# Side-chain variation in a nanobody designed against a Cellvibrionales thioesterase family protein

The starting design was a nanobody (VHH) modelled against a thioesterase family protein from Cellvibrionales, with its CDR2 lying along a target strand and its CDR3 beside a nearby helix. All structures were computed, and every statement about binding came from a prediction of interface quality rather than a measurement.

Target sequence: MYSCTIRPRFNETDALGHISNTVLPSWFESARAPLFEDIIPSWTIANWPIILAHFEVDFLQQIFLGADVTITTQIQKVGNASFTVYHEAFQSNKKVAAGNAVLVFFDFKTQKTTAIPDDIRAILESNLG

Starting nanobody sequence: QVQLQESGGGLVQPGGSLRLSCAASGFTFSSYNMSWVRQAPGEGREWVSRITSDQYIIYYADSVKGRFTIARDNVKNTLYLLMDSLKSDDTAVYYCARLKGGGSRGLGGGYWGQGTQVTVSS

Folding the sequences together gives this model.
């Protein structure tokens, strides 16, 4: 289980005075950072081995300026070459959004998917929610 | 030259609180993400928390979430760690760090202070 805290900003509000739904994918991407640091601790741009294949976001309640948002991240599924992360966002003890992302191990030199390395698989499976 | 100097450690009973400080100099503090890392006796280093340069995003290790609070003052070039509900497992040397990478796996690089000892004993 991973978590982070986002402090919403005024420039993230929409014309209705609420935090724009469009920030959620970026917030969820930021929430994945500790997971990536655990599975790929010495990454560089030249050796980054993961692509985002799919994501979904459910907008459950309005998000307001002036209170922090906590995002939790857990592993939902581990496949052969892919894994799915699950996110929940909370503000003031209410679930305000949820979503998932499908991430795929990929060799950019051969342009092919690759199996999850055994050591990384163990980390992912130990974090199954 | 990057310099990081921790202070505020000490001996405290379980359930107690401490506030650690880290004075930063030799770089533009407000432009860098900052971390706390700890090392218990006979153990490897454990990443504790990270705060972005603009305080937009804060990360905590599961072991300290809900008990520790990271903060920074970009005017005073100071990083803080407020530790509440301390347990014996929190006994360690605590380091202020400007890590090149993030999270627990960036511990092999970056700039480190000399550390401050926190001891939680009954």
């Amino acid at each position: 289980m991973y978590s982070c805290t986002i402090r919403p900003r005024f420039n993230e509000t929409d014309a209705l005075g609420h935090i724009s739904n469009t920030v959620l994918p970026s917030w969820f991407e930021s929430a994945r950072a500790p997971l990536f640091e655990d599975i790929i601790p010495s990454w560089t741009i030249a050796n980054w081995p993961i692509i985002l294949a799919h994501f979904e976001v459910d907008f459950l309640q309005q998000i307001f300026l002036g209170a922090d948002v906590t995002i939790t991240t857990q592993i939902q599924k581990v496949g052969n070459a892919s894994f799915t992360v699950y996110h929940e966002a909370f503000q003031s003890n209410k679930k305000v959004a949820a979503g998932n992302a499908v991430l795929v191990f990929f060799d950019f030199k051969t342009q092919k998917t690759t199996a999850i390395p055994d050591d990384i698989r163990a980390i992912l499976e130990s974090n199954l929610g | 030259q990057v310099q990081l100097q921790e202070s505020g450690g000490g001996l405290v009973q379980p359930g107690g609180s401490l506030r650690l400080s880290c004075a930063a100099s030799g770089f533009t503090f407000s432009s860098y993400n900052m971390s706390w890392v700890r090392q218990a006796p006979g153990e490897g280093r454990e990443w504790v928390s990270r705060i972005t340069s603009d305080q937009y995003i804060i990360y905590y290790a599961d072991s300290v979430k809900g008990r520790f609070t990271i903060a920074r003052d970009n005017v005073k070039n100071t990083l803080y760690l407020l530790m509440d509900s301390l347990k014996s497992d929190d006994t360690a040397v605590y380091y202020c760090a400007r890590l090149k990478g993030g999270g627990s796996r960036g511990l092999g690089g970056g700039y480190w202070g000399q550390g401050t000892q926190v001891t939680v004993s009954s």

Numbering is sequential along each chain and follows no antibody scheme. Binder Y56 and I58 made backbone hydrogen bonds with the main chain of target R7 and T5, respectively. Y56 also rested against target I6, R7, R9 and E12 and hydrogen-bonded to E12 and W27. Binder I57 covered target C4 and I6, while binder Y59 met target C4, A33 and P34 and hydrogen-bonded to the S30 backbone. Salt bridges joined binder D54 to target R9 and binder R50 to target E37. Binder K65 lay against target S3, and binder R105 against target E37.

Each round applied binder mutations to the parent sequence, the best design up to that point.

## The paired strand and the helix face

In round 1, I58H+Y59H+R105F gave a much lower predicted affinity, and the starting design remained the parent sequence. The variant could not be placed reliably on the target, so its contacts were unknown. Histidine is shorter than tyrosine and may have failed to reach the target S30 backbone from position 59, although the other mutations could also have been responsible.

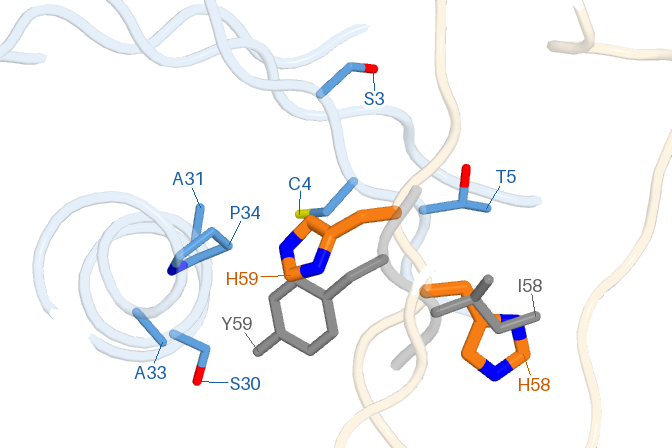
Y59H and I58H near target C4, T5, S30 and P34, with old side chains in gray, new ones in orange and target residues in blue. Here and below, any dashes link polar atoms that lie close in one sampled model; a bond that most other predictions lack is treated as absent in the text.

Round 2 tested R50M+G103D+R105G, which was predicted to be very harmful and was discarded. No dependable binding mode emerged. The mutations removed both arginines that had met target E37 and added a carboxylate nearby, a shift in charge that probably suited this acidic surface poorly.

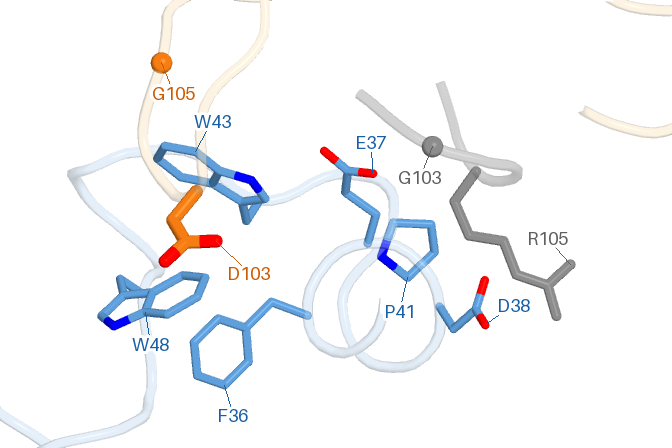
G103D and R105G, overlaid on the parent pose near target E37, D38 and P41.

With I58S+R105M in round 3, predicted affinity was higher, and the variant became the parent sequence. Binder S58 kept the main-chain bond to target T5, which does not require a large side chain. M105 lay against target P34 as well as E37, a reasonable setting for a flexible, nonpolar residue. Binder Y60 gained a backbone pairing with target S3, and binder S104 a backbone hydrogen bond with target D38. Longer strand pairing or better coverage of the helix could have explained the gain.

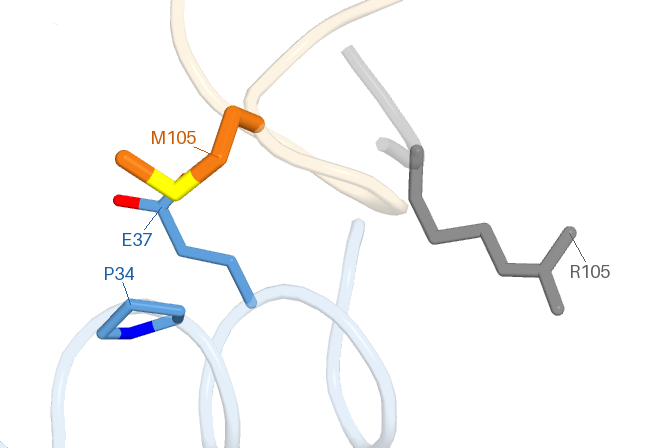
R105M beside target P34 and E37, with the previous binder overlaid on the new pose.

Round 4 introduced G102L+M105R+G106N, which was predicted to be helpful and was carried forward as the parent sequence. Both glycines had only grazed the target. Now binder L102 covered target A33, P34 and E37, and binder N106 hydrogen-bonded to E37. The restored R105 lay against target D38 and P41 and bonded to the D38 backbone. These contacts apparently outweighed the loss of the binder R50 salt bridge to target E37 and the binder S104 bonds to target D38, but no single mutation could be credited.

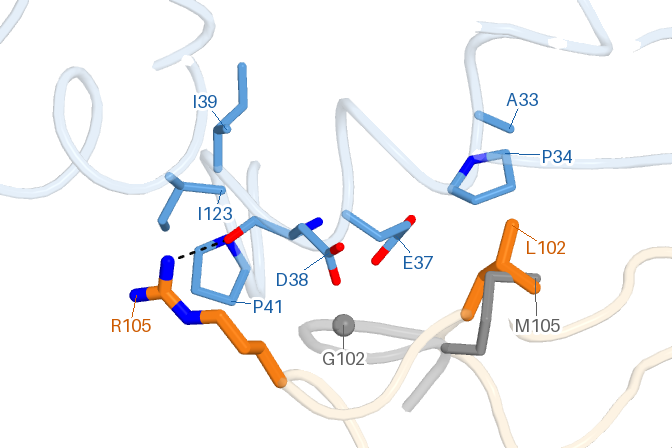
M105R and G102L near target A33, P34, E37, D38 and P41, with the previous binder overlaid on the new pose.

## The CDR2 tip and the CDR3 loop

The mutations of round 5, D54S+R105Q, lowered predicted affinity sharply and were not kept. The model gave no trustworthy placement. Serine could not replace the charge that binder D54 had offered target R9, and glutamine may have been too short to reproduce the arginine's contacts with target D38 and P41.

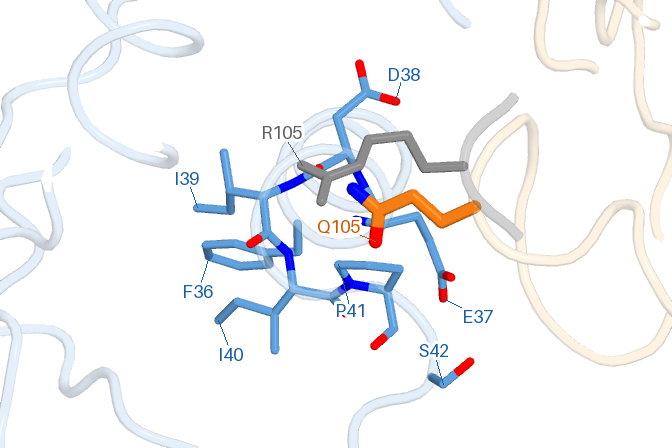
R105Q, superimposed on the parent pose near target D38 and P41.

Round 6 combined Y56W+L102P and was predicted to be strongly harmful, leaving the parent sequence unchanged. Binder W56 retained the backbone bond to target R7 and contact with I6 and R9, but lost the hydrogen bonds to target E12 and W27. This suggested that a larger ring was no substitute for the tyrosine hydroxyl. Binder P102 also gave up target A33 and P34, keeping only E37.

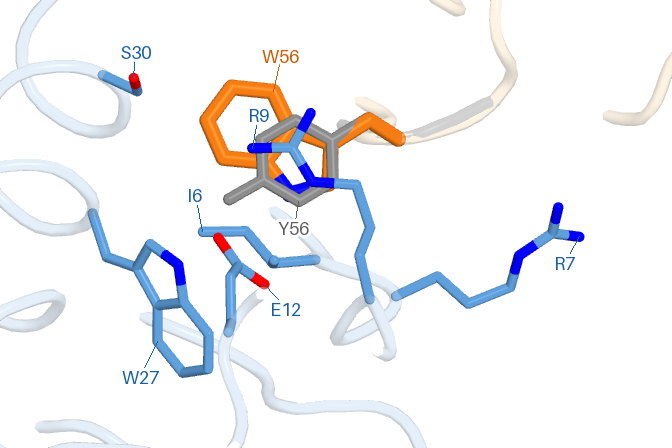
Y56W among target I6, R7, R9, E12 and W27.

For Y59V+G101H+L102N in round 7, predicted affinity was far lower, and the variant was set aside. Binder V59 reached target P34 but no longer C4, A33 or S30. Binder N102 only brushed target E37, and H101 found no lasting partner. The binder R50 salt bridge returned, but I57 lost target C4, and R105 lost target P41 and its bond to the D38 backbone. A smaller residue at 59 and a polar one at 102 plausibly left the nonpolar helix patch poorly covered.

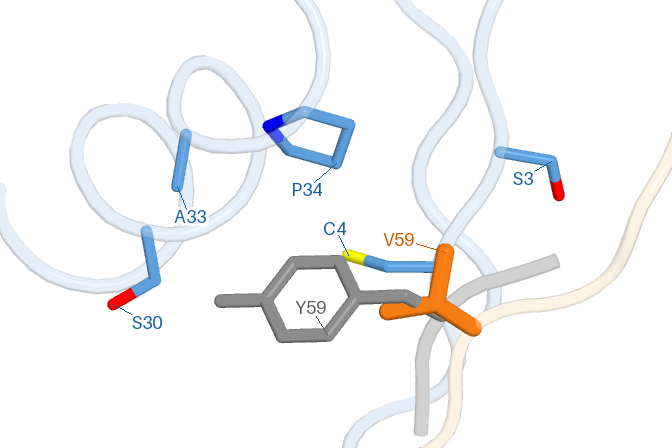
Y59V near target C4, S30, A33 and P34.

In round 8, Q55G+L102P was predicted to be harmful and was not adopted. Glycine removed the hydrogen bond from binder Q55 to target R7, and P102 made only marginal contact with target E37. CDR3 traded partners: S104 bonded to target E37 in place of N106, while R105 formed a salt bridge with target D38 but lost its bond to that residue's backbone and its contact with P41. The new polar contacts apparently did not make up for the losses.

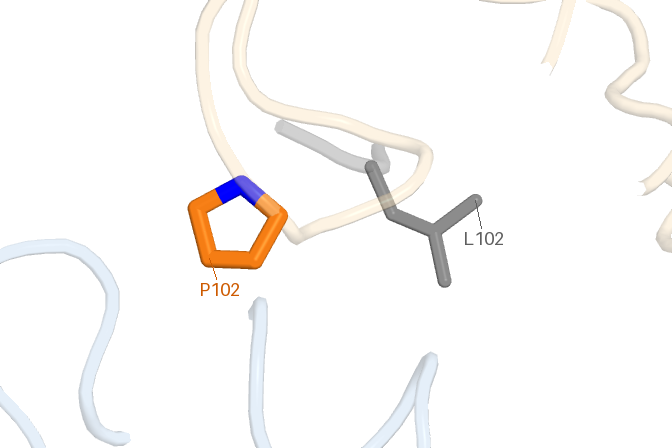
L102P, with the previous binder overlaid on the new pose and no target residue near enough to be drawn.

Round 9 brought Y56R+I57A, and predicted affinity fell steeply, so the parent sequence stood. Binder R56 formed a salt bridge with target E12, but it also put positive charge beside target R9 and lost the bond to W27. Binder A57 scarcely reached target C4 and I6, and the pairing of binder Y60 with target S3 disappeared. Repulsion and reduced nonpolar burial were both likely contributors.

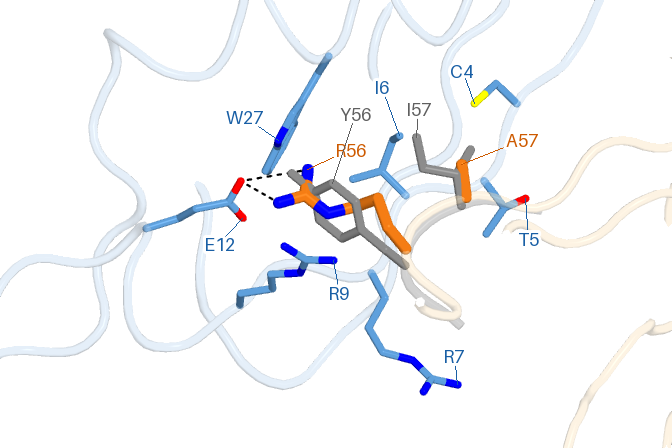
Y56R and I57A near target C4, I6, R9, E12 and W27.

## The strand contacts and the helix rim

S58A+G103D, tested in round 10, was predicted to be very harmful and was dropped. No reliable complex was obtained, so contacts could not explain the result. Alanine should still have permitted the backbone bond to target T5, whereas aspartate at 103 might have been repelled by target E37 and D38. Round 2 was consistent with this reading, but G103D was never tested alone.

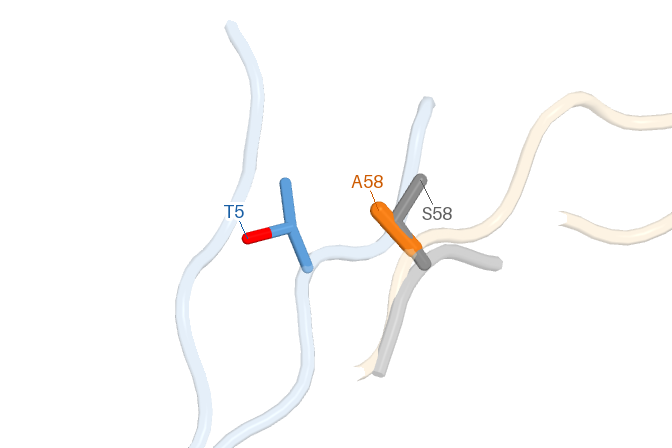
S58A, overlaid on the parent pose beside target T5.

In round 11, Y56T+I57L had a much lower predicted affinity than the parent sequence, which was retained. The variant's position on the target was uncertain. Threonine probably could not span the distance to target E12 and W27 as tyrosine had, and the different branching of leucine may have altered the fit against target C4 and I6.

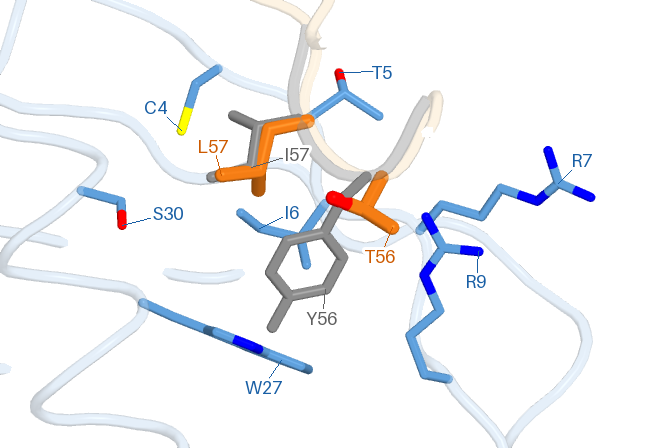
Y56T and I57L, superimposed on the parent pose near target C4, I6, R9 and W27.

Round 12 examined Q55G+S104Y, which lowered predicted affinity and was not kept. Binder S104 had lacked a stable partner, and tyrosine there reached target P34. However, the hydrogen bond from position 55 to target R7 was lost, as were the contacts of binder Y60 and K65 with target S3 and of binder N106 with target E37. The added aromatic contact seemed insufficient to offset these changes.

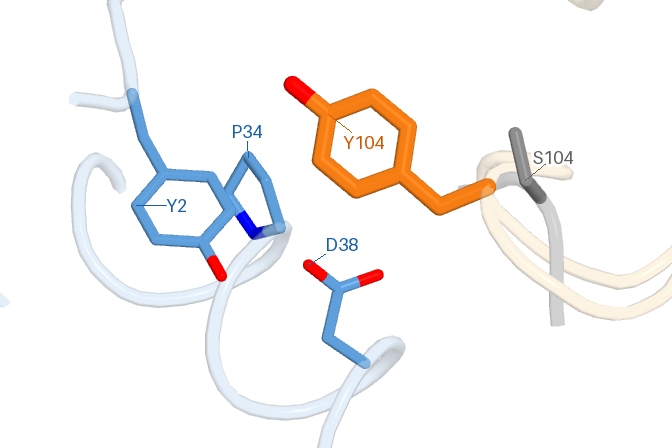
S104Y near target Y2, P34 and D38.

The round 13 combination, I57S+R105N+N106Y, was predicted to be severely harmful and was discarded. It yielded no credible binding mode. Serine offered little nonpolar surface to target C4 and I6, asparagine shortened the reach toward target D38 and P41, and tyrosine may have been too bulky to preserve the bond to target E37. Their effects could not be separated.

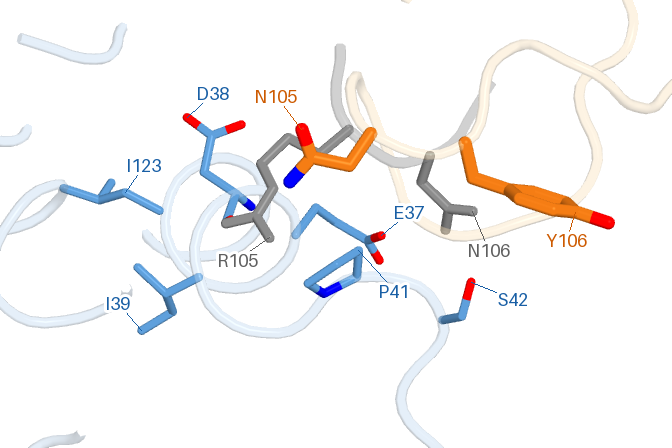
R105N and N106Y, overlaid on the parent pose near target E37, D38 and P41.

After Q55G+S58I+N106G in round 14, predicted affinity was far lower, and the parent sequence stayed in place. The glycines removed hydrogen bonds to target R7 and E37. Binder I58 still paired with target T5, but binder Y60 no longer paired with target S3. This mirrored round 3 and hinted that serine at 58 favored the longer pairing, although rounds 9 and 12 had lost it with serine present.

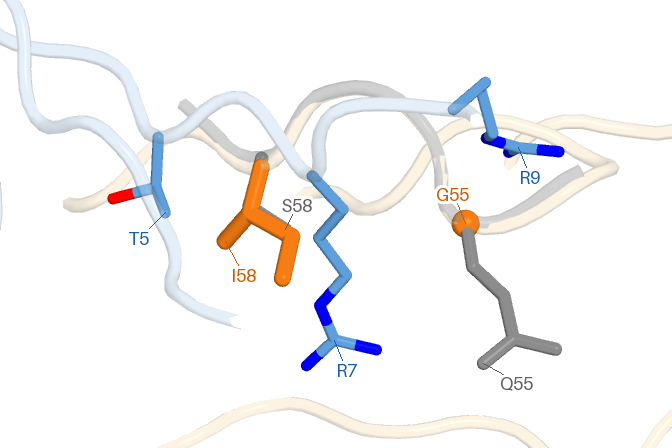
S58I and Q55G near target T5, R7 and R9.

Round 15 applied Y56F+I57R+Y59R, which was predicted to be highly harmful and was rejected. The nanobody could not be positioned with confidence. Phenylalanine lacked the hydroxyl suited to target E12 and W27, and the arginines presumably fitted poorly against the largely nonpolar surface of target C4, I6, A33 and P34.

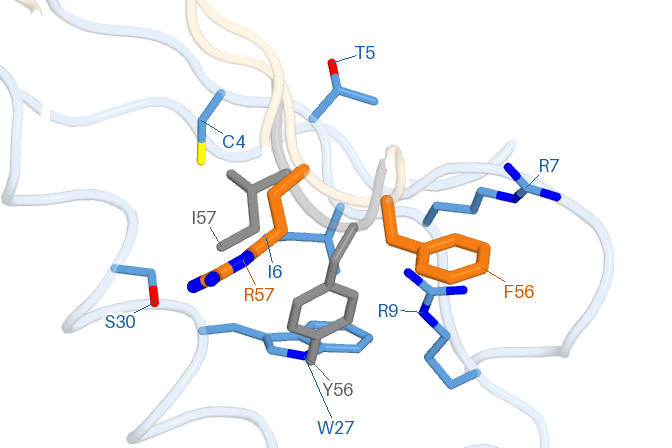
Y56F and I57R, superimposed on the parent pose near target C4, I6, R9 and W27.

## The whole interface

The best design was the round 4 variant, which differed from the start by I58S+G102L+G106N. Its predicted affinity was far higher than that of the starting design, and its interface was modelled with moderate confidence.

Final nanobody sequence: QVQLQESGGGLVQPGGSLRLSCAASGFTFSSYNMSWVRQAPGEGREWVSRITSDQYISYYADSVKGRFTIARDNVKNTLYLLMDSLKSDDTAVYYCARLKGLGSRNLGGGYWGQGTQVTVSS

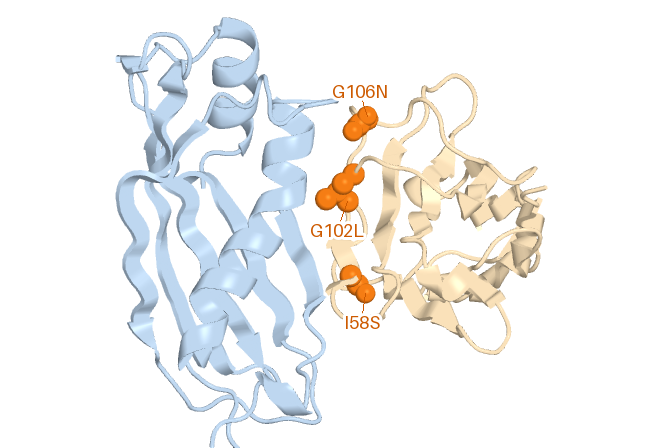
The final complex, with the target in pale blue, the binder in pale orange and side chains that differ from the start as orange spheres.

Because mutations were always combined, the preferences at individual positions remained inferences. The predictions favored backbone pairing of binder positions 56, 58 and 60 with target R7, T5 and S3, with a small polar serine at 58. Around this pairing they favored tyrosine at 56 to reach target E12 and W27, a branched nonpolar isoleucine at 57 over target C4 and I6, and tyrosine at 59 to span strand and helix. An acidic binder D54 and a hydrogen-bonding Q55 complemented target R9 and R7.

In CDR3, the predictions favored a nonpolar leucine at 102 over target A33 and P34, a long arginine at 105 along target D38 and P41, and a compact amide at 106 for target E37. They disfavored variants that replaced either CDR2 tyrosine at 56 or 59, shrank or charged position 57, put proline or asparagine at 102, reduced 55 or 106 to glycine, or placed like charges near target R9 or the acidic E37 and D38.